Editing a minibinder against an Algoriphagus histidine kinase protein

The starting design is a 73-residue minibinder whose two helices lie across a mostly helical site on its target, a signal transduction histidine kinase internal region domain-containing protein from Algoriphagus. All structures and outcomes here come from computation rather than experiment.

Target sequence: MMRYVLYENQKNTTLLSKEVGFIEDYIELMKMRLSSKVKLEIHIDEPKDDLVISPMIFLPFLENCFKHGISSQQESTIHIKLEIMGKTVFFETKNHIFPINQDSPEAHENGIGLTNTKRRLSLIYPDKHRLKFGKDEAKQEYQVSLTLDLG

Starting design: DEEDKTVEEFQERSEKFLNRLLRVYVIDDDDDDDDDYREEILEQILLMKERFAEFDEELRRRRRRRRRRRRRR

Structure prediction before any mutation:
């Protein structure tokens, strides 16, 4: 029954334009808290044809990006890109990784929101997504790249 | 104090943002058969709420420290 509901109705779906709206609202909210040392590079396409997407796909990556990429002491850049080509969405974030104390509780945190999102992508978009993430240790930069086929 | 007003404005706006997420993706979704998806969405919203609260708490601590230093003079 649950598998049939997901195939037939996609009842846990929303419009891409609503998701983009929430992304833009979240970024404006976070701008209220950024120090002048954080530069934002934002490029977000506006959907011309409304596509159907599972809710809250991009917000967890944004939250993680701002969680780790903010410093009041060092200049840094947060890069957020969402591009739409046909029925394919290309989403990308980059944020600086700041050194942390070795005994900090945050050093042992798991990205529980990212774990859930990765699992949801595998369940909802099998073979229709490509997710890459990782550190560039030389640049101290964390990068996320998601390609999502909504067709 | 401009910092005090900014903290209160952020708190108000973050609550409105979270409430809108809840309304749109949890409450107004009438698909009762997808409790697993609803729970996952709720977990993410609660994580964001916790982050917003941590952000505000750190700023409030910094303001309290500055106010105490001013009084000692």
């Amino acid at each position: 029954m649950m598998r049939y509901v997901l195939y037939e109705n996609q009842k846990n779906t929303t419009l891409l334009s609503k998701e983009v709206g929430f992304i833009e609202d979240y970024i404006e909210l976070m701008k209220m808290r950024l120090s002048s040392k954080v530069k934002l590079e934002i490029h977000i396409d506006e959907p011309k044809d409304d596509l159907v997407i599972s809710p809250m796909i991009f917000l967890p990556f944004l939250e993680n990006c701002f969680k780790h990429g903010i410093s009041s002491q060092q200049e840094s850049t947060i890069h957020i890109k969402l591009e739409i080509m046909g029925k394919t969405v290309f989403f990308e974030t980059k944020n600086h990784i700041f050194p942390i104390n070795q005994d900090s509780p945050e050093a042992h945190e798991n990205g529980i929101g990212l774990t859930n999102t990765k699992r949801r992508l595998s369940l909802i978009y099998p073979d229709k997504h490509r997710l890459k993430f990782g550190k560039d240790e030389a640049k101290q930069e964390y990068q996320v790249s998601l390609t999502l086929d909504l067709g | 104090d401009e910092e005090d007003k900014t903290v209160e404005e952020f708190q108000e706006r973050s609550e409105k943002f979270l409430n809108r997420l809840l309304r749109v993706y949890v409450i107004d979704d009438d698909d009762d058969d997808d409790d697993d998806y609803r729970e996952e969405i709720l977990e993410q919203i609660l994580l964001m709420k916790e982050r917003f609260a941590e952000f505000d708490e750190e700023l409030r601590r910094r303001r309290r420290r500055r106010r105490r230093r001013r009084r000692r003079r």

The binder's first helix rests Phe10, Phe17, Leu21 and Tyr25 on a largely hydrophobic surface that includes target Phe22, Tyr26, Leu29 and Met56. Its second helix shares that surface and forms salt bridges with target Arg33, Glu63, Arg119 and Arg120. Each step edits the reference, meaning the best binder so far.

What happens with Phe17Val + Gln44Asn? Phe17, on the first helix, sits against target Phe22, Asp25, Tyr26 and Leu29. Gln44, on the second, touches target Met56 and Pro60.

Result: The variant scores far below the reference, and the model cannot place it reliably. Both side chains shorten, so lost packing is plausible, but neither edit can be singled out. The starting design stays.

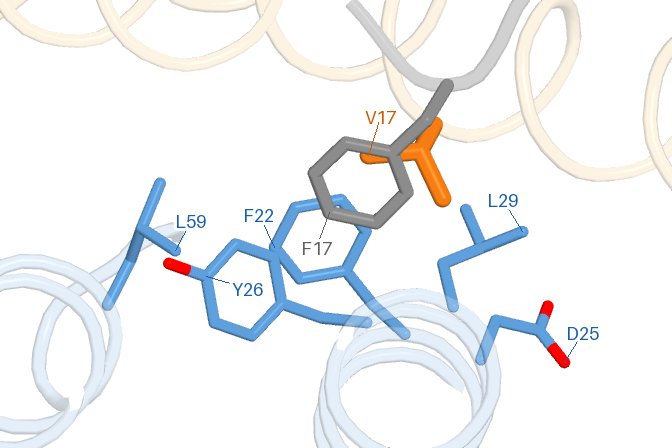
Phe17Val is shown with the old side chain gray, the new one orange, and target Phe22, Asp25, Tyr26, Leu29 and Leu59 blue. The close-ups each come from a single predicted structure, whose polar contacts are dashed; the description keeps to bonds found in a majority of the models.

How does Tyr37Leu + Leu59Tyr fare? On the second helix, Tyr37 touches target Leu6 and Asn12, while Leu59 leans on target Arg33.

Result: It comes out ahead in the prediction, and both edits enter the reference. Leu37 meets target Asn12 and Arg120, and Tyr59 stays on target Arg33. Hydrogen bonds appear from binder Thr6 and Arg62 to target Arg33, and from binder Tyr25 to target Thr14. The pair may help the whole binder settle better.

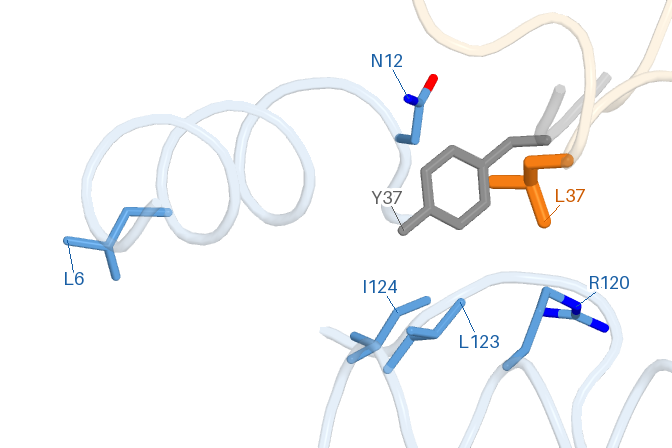
Tyr37Leu is shown with target Leu6, Asn12 and Arg120.

What about Arg20Lys + Leu37Ile? Arg20, on the first helix, touches target Phe22 and forms a salt bridge with target Asp25. Leu37 contacts target Asn12 and Arg120.

Result: The variant scores about level with the reference, which stays. Lys20 keeps target Phe22 but loses the salt bridge, and Ile37 keeps only target Arg120. The lost contacts appear to matter little here.

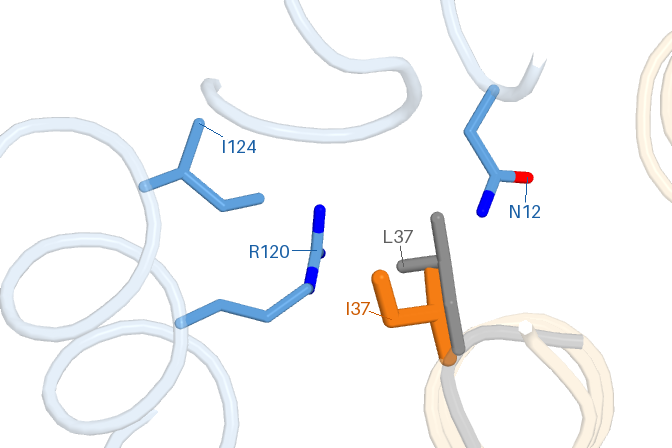
Leu37Ile is shown with target Asn12, Arg120 and Ile124.

What follows from Asp31Trp + Tyr59Phe? Asp31, late in the first helix, touches target Lys11, and Tyr59 rests on target Arg33.

Result: The prediction is essentially unchanged, and neither edit is kept. Trp31 reaches target Asn12, Thr13 and Pro55 without evident benefit. Phe59 still rests on target Arg33, suggesting that the tyrosine hydroxyl is dispensable.

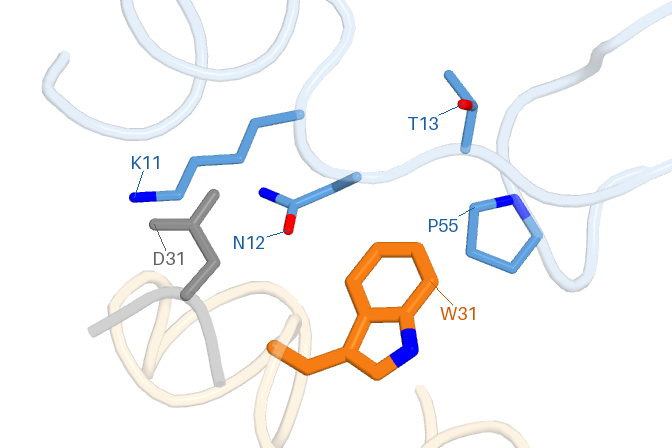
Asp31Trp is shown with target Lys11, Asn12, Thr13 and Pro55.

Where does Phe17Glu + Arg51Lys land? Phe17 lies among target Phe22, Asp25, Tyr26, Leu29 and Leu59. Arg51, on the second helix, forms a salt bridge with target Glu63 and touches the like-charged target Lys67.

Result: The variant is far less likely to bind, by the model, and is dropped. No dependable placement emerges. Glutamate probably suits a hydrophobic patch beside an aspartate poorly, although Lys51 may contribute too.

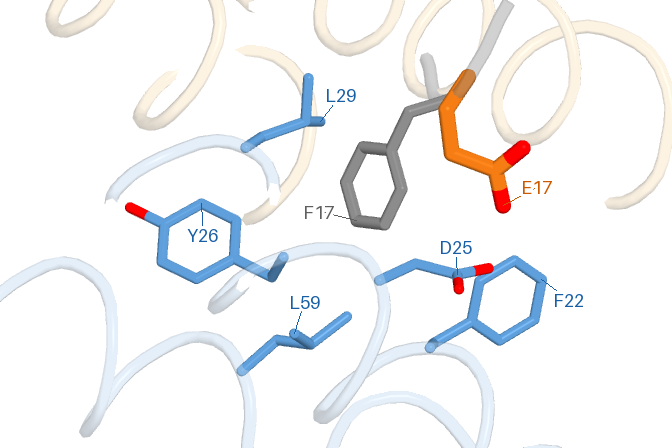
Phe17Glu is overlaid on the reference pose with target Phe22, Asp25, Tyr26 and Leu29.

What does Asp29Leu + Arg62Met do? Asp29, on the first helix, grazes target Asn12. Arg62, on the second, hydrogen-bonds to the backbone of target Arg33.

Result: It comes out about even, so the reference stands. Leu29 settles against target Asn12, while Met62 has no lasting contact. Binder Tyr25 loses its bond to target Thr14, and binder Asp31 leaves target Lys11. These changes may be minor or may offset each other.

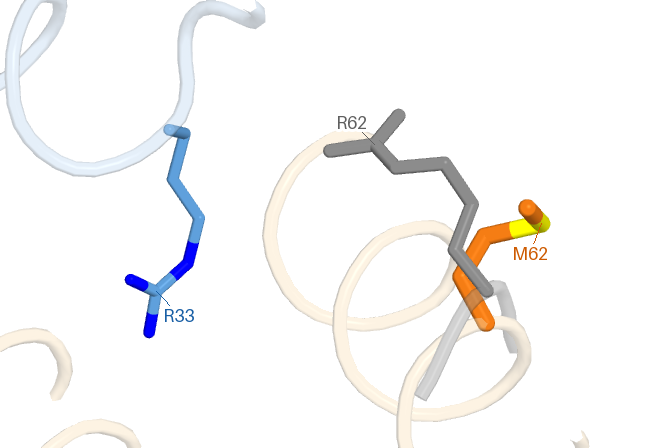
Arg62Met is shown with target Arg33.

How does Asp34Glu + Ile41Val compare? Asp34, in the connecting loop, hydrogen-bonds to target Asn12. Ile41, on the second helix, covers target Pro55 and Met56.

Result: It is comparable by the score and is not adopted. Glu34 lets go of the target, and Val41 keeps only target Met56. Binder Leu21 also leaves target Met56, and binder Asp31 leaves target Lys11. This region seems to tolerate some loosening.

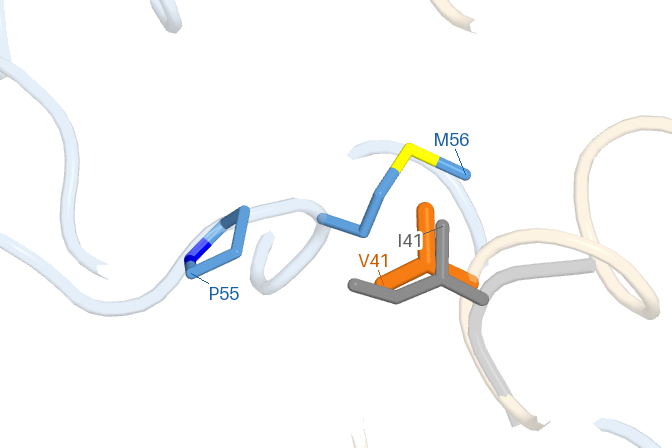
Ile41Val is shown with target Pro55 and Met56.

What would you expect of Arg20Gln + Arg51Ile? Arg20 pairs with target Asp25 beside Phe22, and Arg51 pairs with target Glu63 beside Lys67.

Result: The variant is far inferior by the score and is discarded, with no trustworthy bound arrangement. Removing both positive charges that face these acidic residues is a likely cause, though their separate shares are unknown.

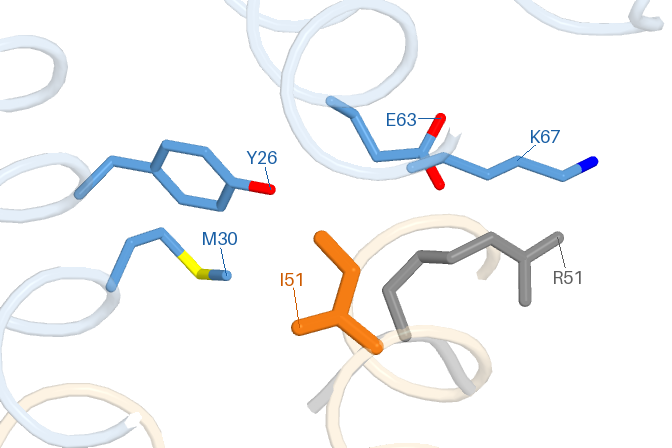
Arg51Ile is overlaid on the reference pose with target Tyr26, Met30, Glu63 and Lys67.

What comes of Val24Leu + Phe55Tyr? Val24, on the first helix, only brushes target Phe22. Phe55, on the second, touches target Met30, Arg33, Phe66 and Ile70.

Result: The variant is superior by the score and becomes the reference. Leu24 now rests against target Phe22. Tyr55 keeps target Met30 and Arg33 and trades its other contacts for a hydrogen bond to the backbone of target Lys67. Binder Leu47 also reaches target Glu63. Leucine's longer reach, the new hydroxyl or both could explain the gain.

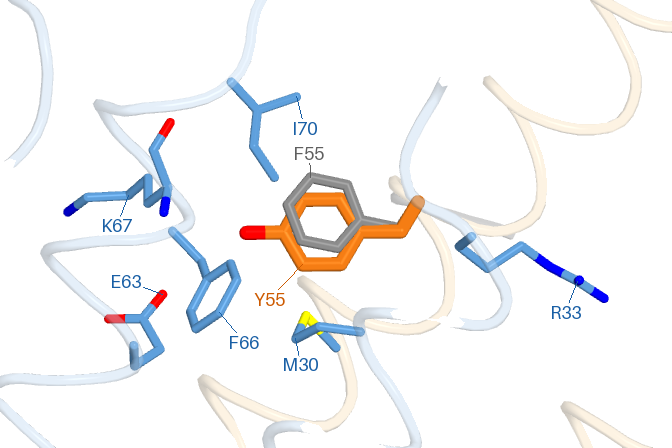
Phe55Tyr is shown with target Met30, Arg33, Phe66, Lys67 and Ile70.

What happens with Tyr55Met + Arg71Ala? Tyr55 touches target Met30 and Arg33 and bonds to target Lys67. Arg71, near the binder's end, has no regular target partner.

Result: Binding is about as likely, by the model, and the reference remains. Met55 keeps the packing without the hydrogen bond. Binder Tyr25 leaves target Met56, while target Glu63 loses its contact with binder Leu47 and its salt bridge with binder Arg51. Neither that bond nor that bridge appears essential.

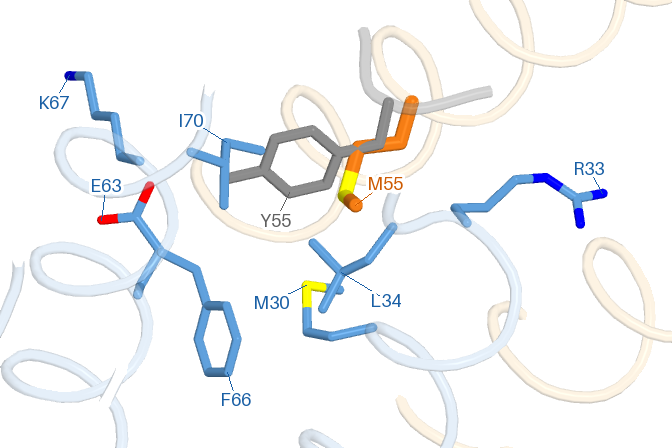
Tyr55Met is shown with target Met30, Arg33, Glu63 and Lys67.

And if the pairing is Arg13Lys + Tyr55Met? Arg13, on the first helix, lies along target Met32. Tyr55 again starts against target Met30, Arg33 and Lys67.

Result: This too scores about level and is set aside. Lys13 skims target Leu29 and Met32, and Met55 holds target Met30 and Arg33. Binder Tyr25, Arg51 and Arg62 each lose some contact. Hydrophobic bulk may be enough at position 55.

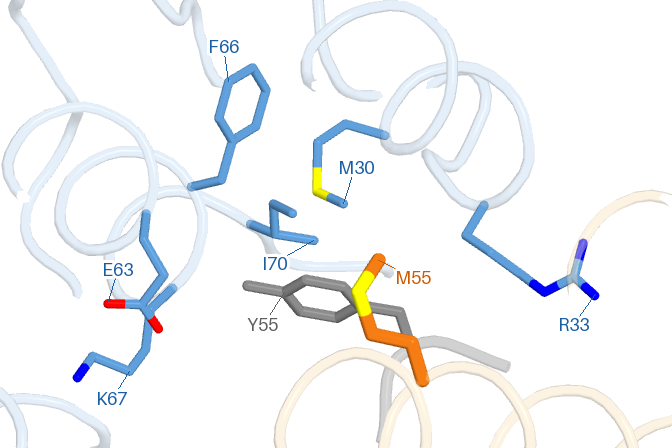
Tyr55Met is shown with target Met30, Arg33, Phe66 and Lys67.

How does Val7Leu + Phe17Ile turn out? Val7, early in the first helix, grazes target Arg33. Phe17 contacts target Phe22, Asp25, Tyr26, Leu29 and Leu59.

Result: It comes out far behind in the prediction and is dropped. Leu7 remains marginal, while Ile17 misses target Tyr26 and Leu59. Binder Arg20 and Leu24 lose target Phe22, and binder Leu21 loses target Leu59. The patch probably needs the ring's size and flat shape as well as its hydrophobicity.

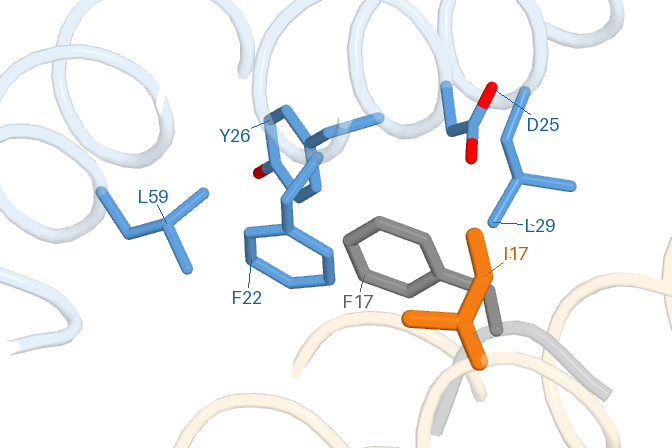
Phe17Ile is shown with target Phe22, Tyr26, Leu29 and Leu59.

What about Tyr25Phe + Phe52Trp? Tyr25 hydrogen-bonds to target Thr14 and Glu19 and touches target Phe22, Pro55 and Met56. Phe52, on the second helix, meets target Tyr26, Leu29 and Met30.

Result: The variant scores far below the reference, which stays, and its position on the target is uncertain. Phe25 lacks the bonding hydroxyl, and Trp52 may crowd its site. Either could account for the fall.

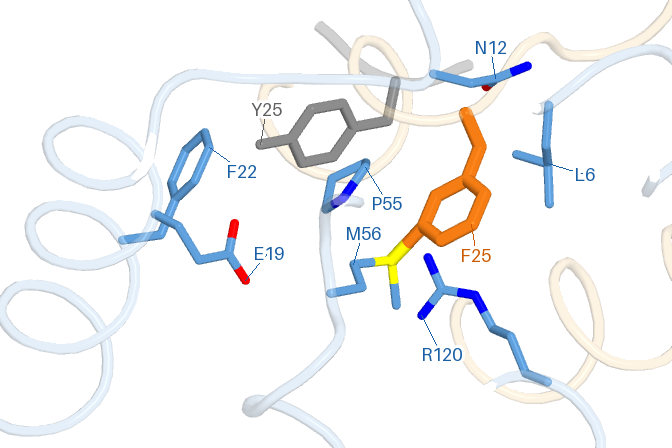
Tyr25Phe is shown with target Glu19, Phe22, Pro55 and Met56.

Where does Ile41Ala + Asp56Phe lead? Ile41 covers target Pro55 and Met56. Asp56, further along the second helix, forms a salt bridge with target Arg33.

Result: The variant is much less likely to bind, by the model, and is not kept. Ala41 hardly reaches target Met56, and Phe56 finds no stable partner. Contacts shift elsewhere too, with binder Tyr55 leaving target Met30. Lost hydrophobic cover and lost charge pairing are both plausible causes.

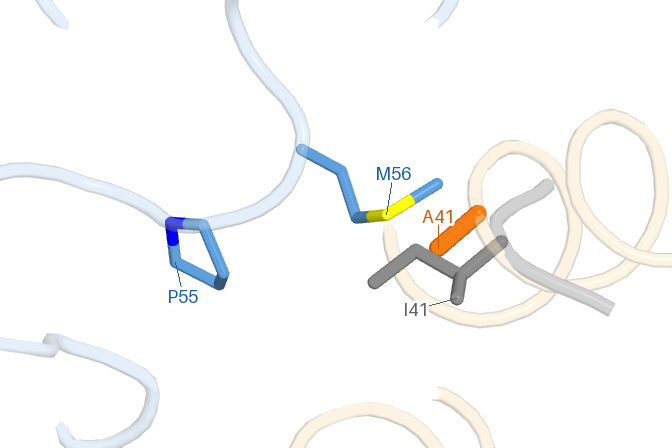
Ile41Ala is shown with target Pro55 and Met56.

What does Leu24Phe + Phe52Leu do? Leu24 touches target Phe22, and Phe52 sits against target Tyr26, Leu29 and Met30.

Result: It is inferior by the score, so the reference holds. Phe24 adds target Lys18, but Leu52 loses target Met30. Binder Met48 and Tyr55 gain contacts, while binder Ser14, Phe17 and Leu21 shed some. Moving the bulk may disturb the fit of the first helix.

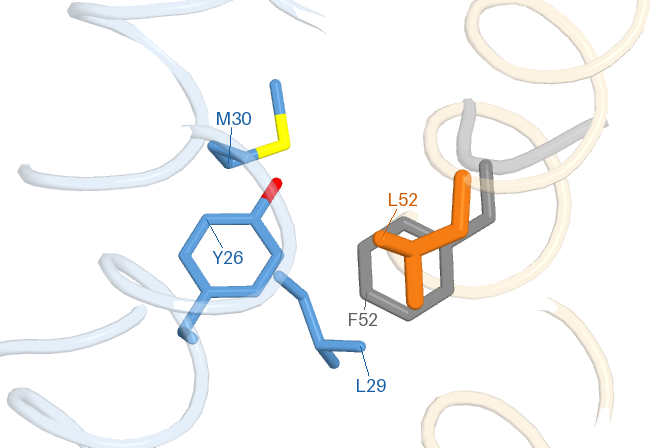
Phe52Leu is shown with target Tyr26, Leu29 and Met30.

How does Phe10Tyr + Ser14Phe fare? On the first helix, Phe10 touches target Leu29, Met32 and Arg33, and Ser14 sits against target Leu29.

Result: It comes out far behind in the prediction and is discarded, without a reliable placement. Both side chains grow beside the same target leucine, so crowding is a reasonable guess.

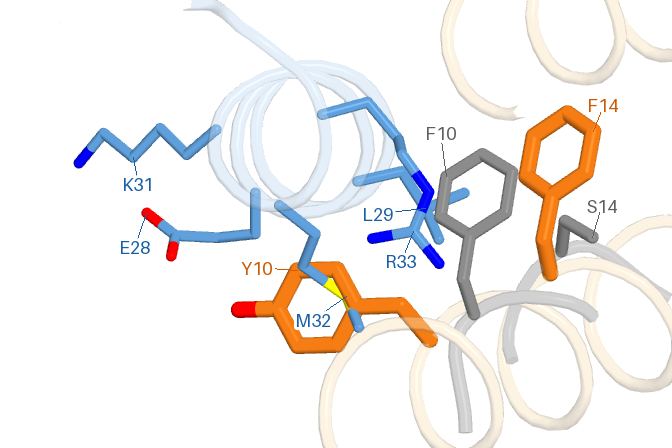
Phe10Tyr + Ser14Phe is overlaid on the reference pose with target Leu29, Met32 and Arg33.

What follows from Arg13Lys + Glu43Asp? Arg13 lies along target Met32, while Glu43, on the second helix, brushes target Ile112 and Asn116.

Result: The score is about the same, and the reference stays. Lys13 lightly touches target Leu29 and Met32, and Asp43 makes no lasting contact. Both positions seem peripheral.

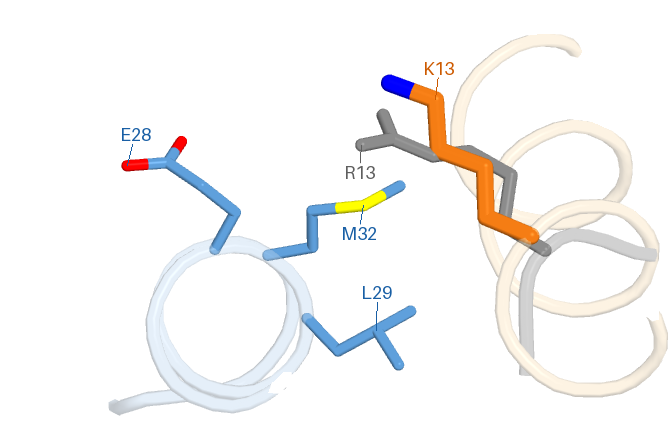
Arg13Lys is shown with target Glu28, Leu29 and Met32.

What would you expect of Asp32Gly + Arg62Glu? Asp32, late in the first helix, has no consistent target contact. Arg62 bonds to the backbone of target Arg33 and touches target Ser35.

Result: The variant comes out about even and is not carried forward. Neither new residue engages the target steadily, suggesting again that the contacts of binder Arg62 are optional.

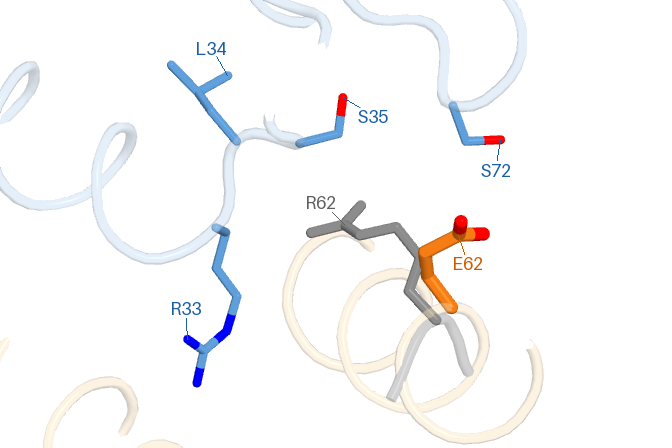
Arg62Glu is shown with target Arg33, Leu34, Ser35 and Ser72.

How does Gln44His + Tyr59Met compare? Gln44 touches target Met56 and Pro60, and Tyr59 rests on target Arg33.

Result: It scores below the reference and is dropped. Both new residues keep those contacts, and His44 adds a hydrogen bond to target Glu63. However, binder Thr6 loses its bond to target Arg33, binder Glu40 its salt bridge to target Arg120, and binder Leu47 its contact with target Glu63. These losses may outweigh the gains.

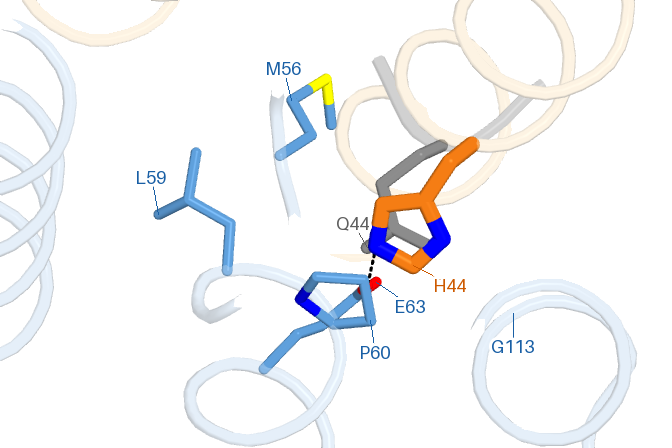
Gln44His is shown with target Met56, Pro60 and Glu63.

The best design overall carries Val24Leu + Tyr37Leu + Phe55Tyr + Leu59Tyr. It scores far above the start, and its interface is predicted with confidence.

Final design: DEEDKTVEEFQERSEKFLNRLLRLYVIDDDDDDDDDLREEILEQILLMKERFAEYDEEYRRRRRRRRRRRRRR

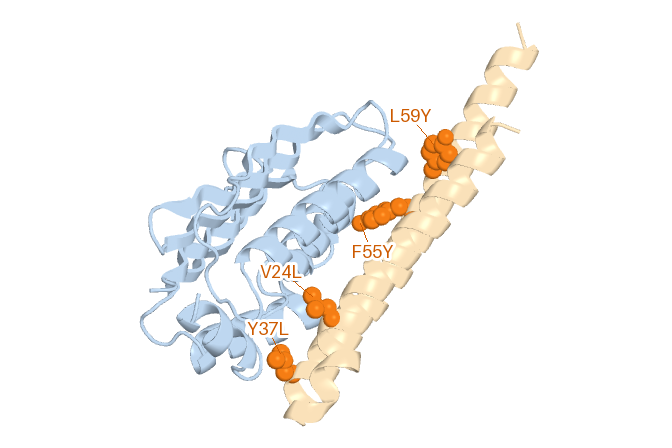
The final complex shows the target in pale blue, the binder in pale orange, and side chains that differ from the start as orange spheres.

For this target, the predictions favor a closely fitted hydrophobic center. Binder Phe17 and Phe52, flanked by Phe10, Leu21 and Leu24, cover the surface around target Phe22, Tyr26 and Leu29. Every variant replacing Phe17 falls far behind, although each carries a second edit. The favored binder also has tyrosine at 25 for packing and hydrogen bonding, isoleucine or valine at 41, a branched aliphatic residue at 37, tyrosine or methionine at 55, and an aromatic ring at 59.

Around that center, the predictions favor complementary charges: binder Asp56 facing target Arg33, binder Glu40 facing target Arg119 and Arg120, and positive residues at 20 and 51 facing target Asp25 and Glu63. Binder positions 13, 29, 31, 32, 34, 43, 62 and 71 tolerate the edits tried. The paired results advise against shrinking the central rings, adding bulk at 10 and 14 together, combining a lost hydroxyl at 25 with a larger ring at 52, cutting 41 to alanine while removing the charge at 56, or neutralizing both 20 and 51.